# Side-chain substitutions in a minibinder directed at a CheY-like protein

The target was a CheY-like chemotaxis protein from *Leeuwenhoekiella aestuarii*.

Target sequence: MEIEILIVDDDPIFHLMISNLLKNLGVSKIKSILDPKEGLNYLLTHKDVPDILFLDINMPKLSGWQLLDSLNNSKVDLLSMKIYIVTSSIDKYDKDKSKEYNIVNFLNKPLKPNTLRKIVVEF

Starting minibinder: MEREREREREELRRRVDRELMRQFLEILRELPAILQARGLNPDSFLEFIDYLIDNADDDEDEDDYFTEEDVEEYLAVLREIRRILRQ

All structures and effects described here came from structure prediction rather than measurement, and may not reflect real binding.

## The binder's helices and adjoining loops

The first variant combined R13Q and L20V in helix 1 with the loop substitution E62Q, and was predicted to bind more weakly than the starting design. Neither could be placed reliably on the target, so no contact explained the difference. The starting design remained the reference, the best design so far.

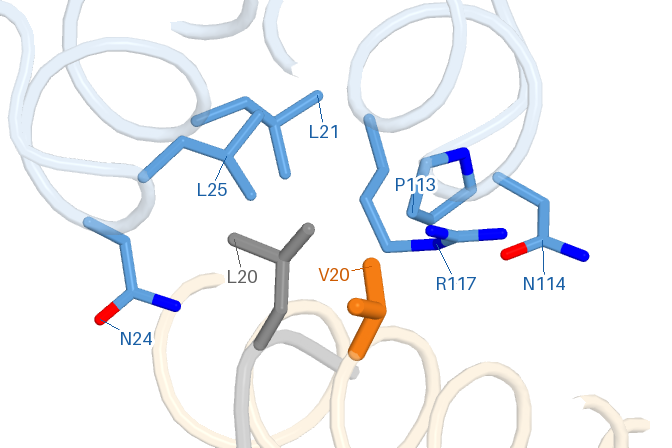
L20V near target Leu21, Leu25 and Pro113, with the old side chain gray, the new one orange and target residues blue. In every panel, a dashed line is a polar contact in that particular model; the text follows the consensus of the predictions, so the two can differ.

R13L with Y51H was predicted to benefit binding, and this variant became the reference. A defined pose emerged, in which binder His51, on helix 2, lay against target Pro110 and hydrogen-bonded to the backbone of target Lys109. Binder Leu13 only grazed target Arg117. The new hydrogen bond or the removal of a positive charge near that arginine may have helped.

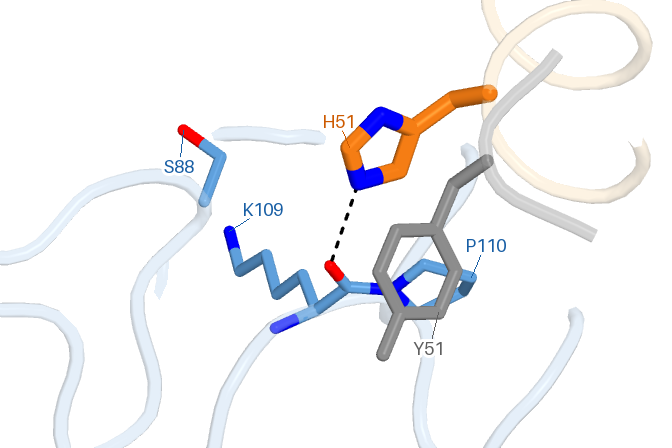
Y51H near target Ser88, Lys109 and Pro110, with the old binder superposed on the new pose.

R38M in helix 1 with A56R in a loop was, in a word, worse in the prediction. Binder Arg38 had only brushed target Leu16, and binder Ala56 had no stable contact, so the contacts did not explain why the pose became uncertain.

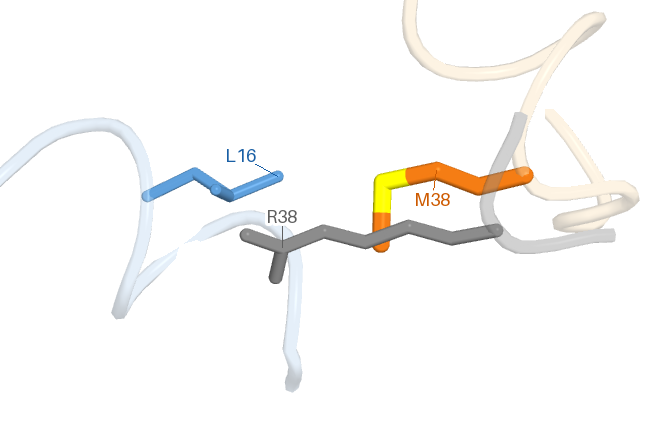
R38M beside target Leu16.

## The surface around target Met17

When F24L, I34T and D63N were introduced, predicted binding declined and the pose was no longer reliable. Binder Phe24 had covered target Met17, Leu21 and Pro113, while binder Ile34 had rested on target Leu16 and binder Asp63 on target Lys118. Shrinking both helix 1 side chains plausibly left this nonpolar surface less well covered.

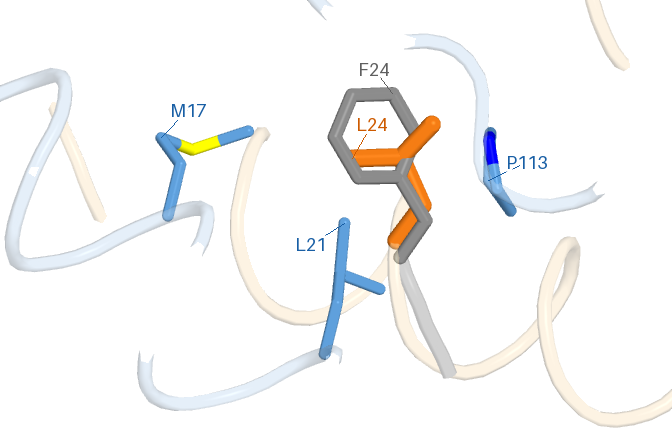
F24L facing target Met17, Leu21 and Pro113.

M21F with D63R appeared to help predicted binding, and both were carried forward. Binder Phe21, on helix 1, lightly touched target Pro113, where methionine had made no lasting contact, and binder Ser44 gained a hydrogen bond to target Asp11. However, binder residues 61 and 63 lost hold of target Lys118, and binder Ile27 and Leu28 loosened from target Met17. These mixed changes offered no clear cause for the gain.

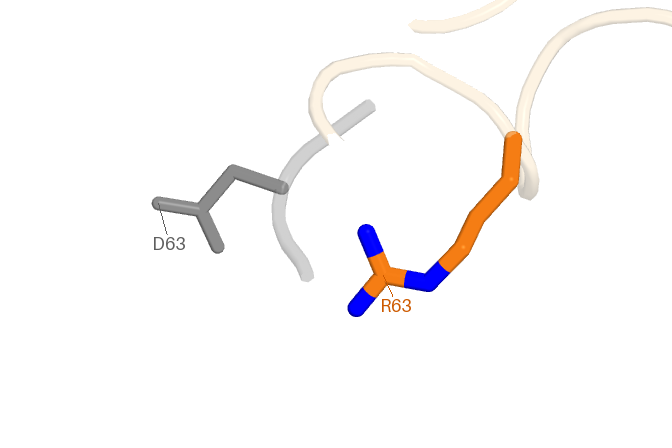
D63R, with the old binder superposed on the new pose and no target residue near enough to draw.

The next variant, E10R with F24Y, was expected to hurt binding. Binder Tyr24 kept the phenylalanine's contacts, and binder position 10 stayed clear of the target. Helix 1 gained packing on target Met17 and Leu16, but helix 2 lost its contacts with target Asp11, Met17 and Pro110, which suggested an unfavorable shift in pose.

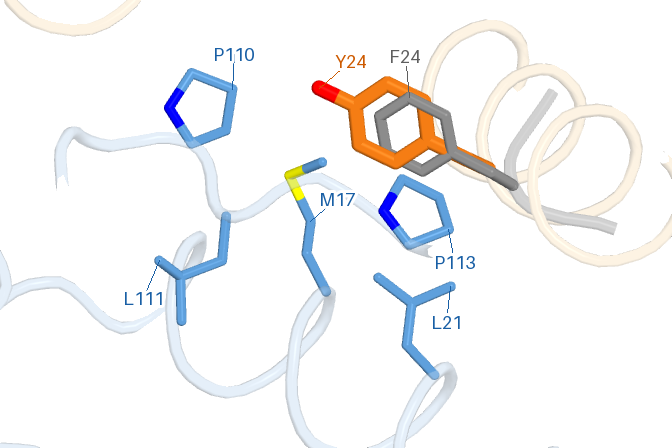
F24Y among target Met17, Leu21 and Pro113.

Against the reference, the variant carrying L28M and L31Q was probably a far weaker binder, and its placement was uncertain. Binder Leu28 had only skimmed target Met17, whereas binder Leu31 had packed against both Leu16 and Met17. A polar amide on those nonpolar side chains was the likelier cause.

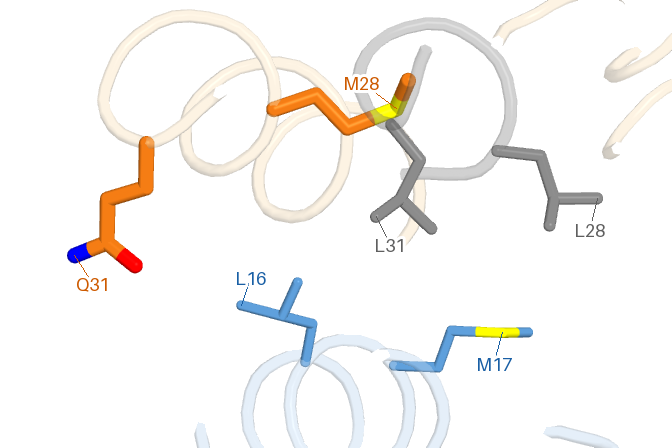
L31Q and L28M near target Leu16 and Met17, with the variant superposed on the earlier pose.

Applied together, L20M, L28Y, I34E and F45M were predicted to be strongly detrimental. Binder Leu20 had lain against target Leu25 and Arg117, and binder Phe45 against target Ile13 and Met17. The substitutions also put a bulky ring near target Met17 and a charge near target Leu16. Any of them could have cost the variant its defined pose.

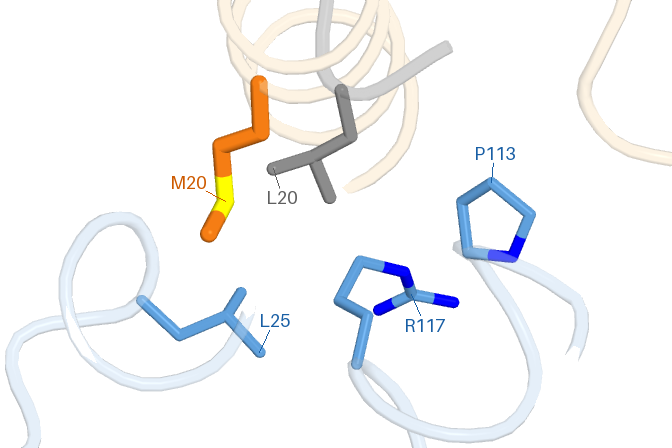
L20M near target Leu25, Pro113 and Arg117.

The computed verdict on F24H with N41S was that the pair was worse. Binder His24 still reached target Leu21 and Pro113 but not Met17, which binder Leu31 also released. In the loop, binder Ser41 brushed target Ile13 as asparagine had. The smaller, more polar imidazole probably covered the methionine less well than a six-membered ring.

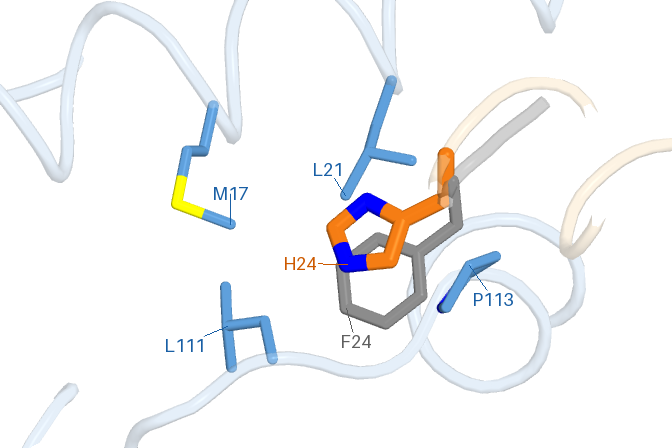
F24H facing target Met17, Leu21 and Pro113.

## The charged edge and helix 2

On introducing D17R, D59Y and D61I, predicted binding fell sharply and no dependable pose remained. Binder Asp17, on helix 1, had formed a salt bridge with target Arg117. In the loop, binder Asp59 had paired with target Lys112, and binder Asp61 had grazed target Asn114. Removing these acids while adding an arginine probably made a poor match for this basic edge.

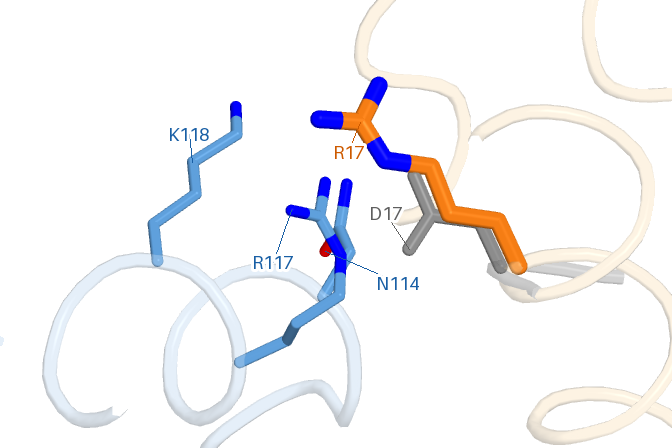
D17R near target Asn114, Arg117 and Lys118, with the variant superposed on the earlier pose.

The combination of L31V, N41L, H51W and Y65F seemed to hurt in the prediction. The shorter binder Val31 touched target Ile13 instead of Leu16 and Met17, binder Ser44 lost its bond to target Asp11, and binder positions 41 and 65 lost their faint contacts. These losses apparently outweighed the reach of binder Trp51 to target Lys112 and added helix 1 packing on target Pro113 and Met17.

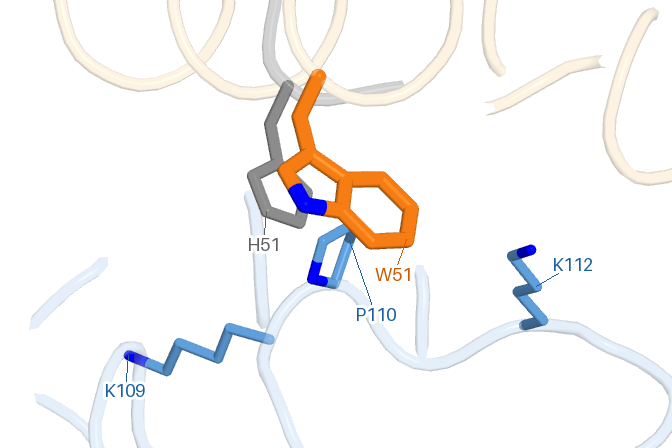
H51W near target Lys109, Pro110 and Lys112.

A further variant, with L28V, F45Y and H51Y, was expected to harm binding severely. Binder Val28 and Tyr51 made much the same contacts as their predecessors, but binder Tyr45 kept target Ile13 and lost Met17. Binder Leu31 slid from target Leu16 and Met17 to Ile13, and the hydrogen bond to target Asp11 disappeared. The added hydroxyl at position 45 may have displaced the helices.

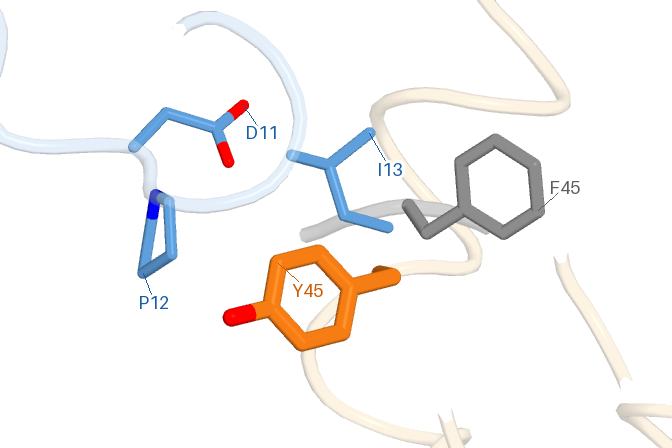
F45Y near target Asp11, Pro12 and Ile13, with the old binder superposed on the new pose.

Compared with the reference, the variant with D17V, L28M, F45L and F48V was probably a far stronger binder, and it became the new reference. Binder Val17 gave up the salt bridge to target Arg117 and packed on target Asn114, while binder Met28 settled on target Met17. On helix 2, Leu45 kept target Ile13, and Val48 touched target Pro110 as well as Met17.

Replacing the two rings with smaller side chains may have let the binder sit closer, since binder Leu52 reached target Lys112, and binder Asp61 gained a backbone hydrogen bond to target Asn114 and a salt bridge to target Lys118. No substitution could be credited alone, but the result pointed further to L31Q as the liability in the earlier L28M variant.

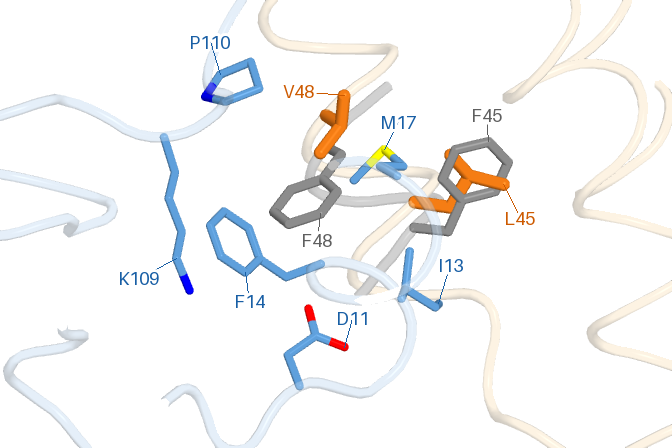
F48V and F45L near target Ile13, Phe14, Met17 and Pro110.

## Helix 1 and the interface margins

R22G, E30N, I34M and R38K, all in helix 1, were predicted to be highly detrimental. Binder positions 22 and 30 stayed off the target, Met34 still grazed target Leu16, and Lys38 lost arginine's light contact with it. Farther away, binder Leu52 left target Lys112, and the hydrogen bonds from binder Asp61 and Glu62 to target Asn114 vanished. Glycine may have destabilized the helix, but the local contacts did not explain so large a decline.

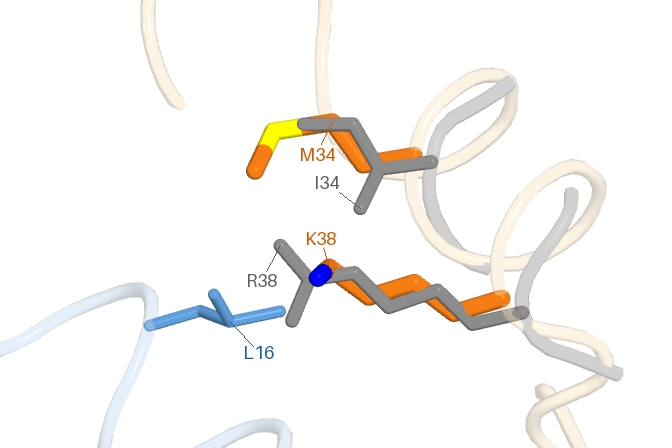
I34M and R38K beside target Leu16.

The prediction for L13W, V17E, N41V and E62L could be summed up as far worse, with no trustworthy pose. Binder Glu62 had packed on target Lys112 and Asn114 and hydrogen-bonded to the latter's backbone, a bond that a leucine side chain cannot make. Binder Val17 had also rested on target Asn114, while binder Leu13 and Asn41 were peripheral. Restoring an acid near target Arg117 did not rescue the combination.

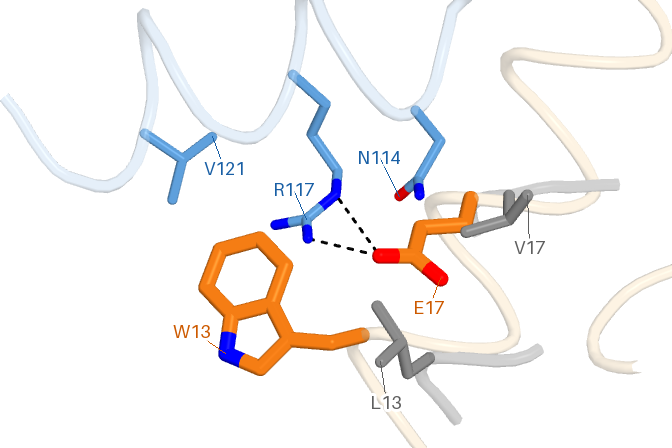
V17E and L13W near target Asn114, Arg117 and Val121.

When M1G, R9Q and F24Y entered the reference, predicted binding improved, and all were kept. Binder positions 1 and 9 remained off the interface, and Tyr24 retained target Met17, Leu21 and Pro113. Binder Ile27 gained packing on target Met17, binder Leu20 moved from target Arg117 to Pro113, and binder Leu52 lost target Pro110 and Lys112. Because F24Y had also appeared in a poorer variant, its effect probably depended on context, or the other substitutions made the difference.

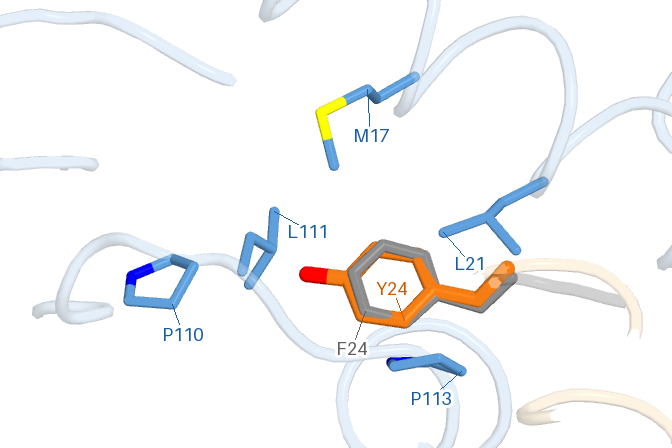
F24Y near target Met17, Leu21, Leu111 and Pro113.

The set L35E, S44N, L45I and D59R seemed to hurt predicted binding greatly, leaving the pose unresolved. Binder Leu35 and Leu45 had packed on target Ile13, binder Ser44 had hydrogen-bonded to target Asp11, and binder Asp59 had formed a salt bridge with target Lys112. A carboxylate against isoleucine and an arginine facing lysine were both plausible causes.

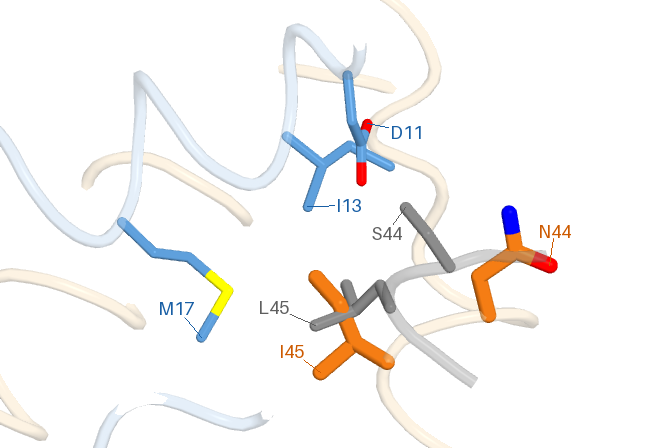
L45I and S44N near target Asp11, Ile13 and Met17, with the variant superposed on the earlier pose.

## The interface as a whole

The best design was the variant that added M1G, R9Q and F24Y. It had a confidently modelled interface and was predicted to bind far better than the starting design.

Final minibinder: GEREREREQEELLRRVVRELFRQYLEIMRELPAILQARGLNPDSLLEVIDHLIDNADDDEDERDYFTEEDVEEYLAVLREIRRILRQ

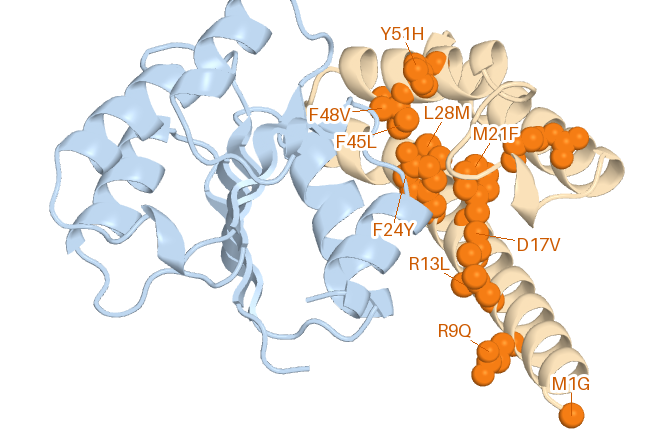
The final complex, with the target pale blue, the binder pale orange and side chains that differ from the start as orange spheres.

The predictions favored nonpolar coverage of target Ile13, Leu16, Met17, Leu21, Leu25 and Pro113. Helix 1 supplied most of it through Leu20, Phe21, Ile27, Met28, Leu31, Leu35 and a phenylalanine or tyrosine at position 24. On helix 2, they favored compact Leu45 and Val48 against target Ile13 and Pro110, with His51 also on Pro110.

At the margins, the favored design hydrogen-bonded binder Ser44 to target Asp11 and binder Gln23 to target Asn24. Its acidic loop, with Asp59, Asp61 and Glu62, engaged target Lys112 and Asn114, and binder Val17 served without a salt bridge to target Arg117.

Although substitutions were always tested in groups, the predictions argued against smaller side chains at binder position 24, polar or charged ones at 31, 34 and 35, tyrosine at 45, and loss of the acids at 59, 61 and 62.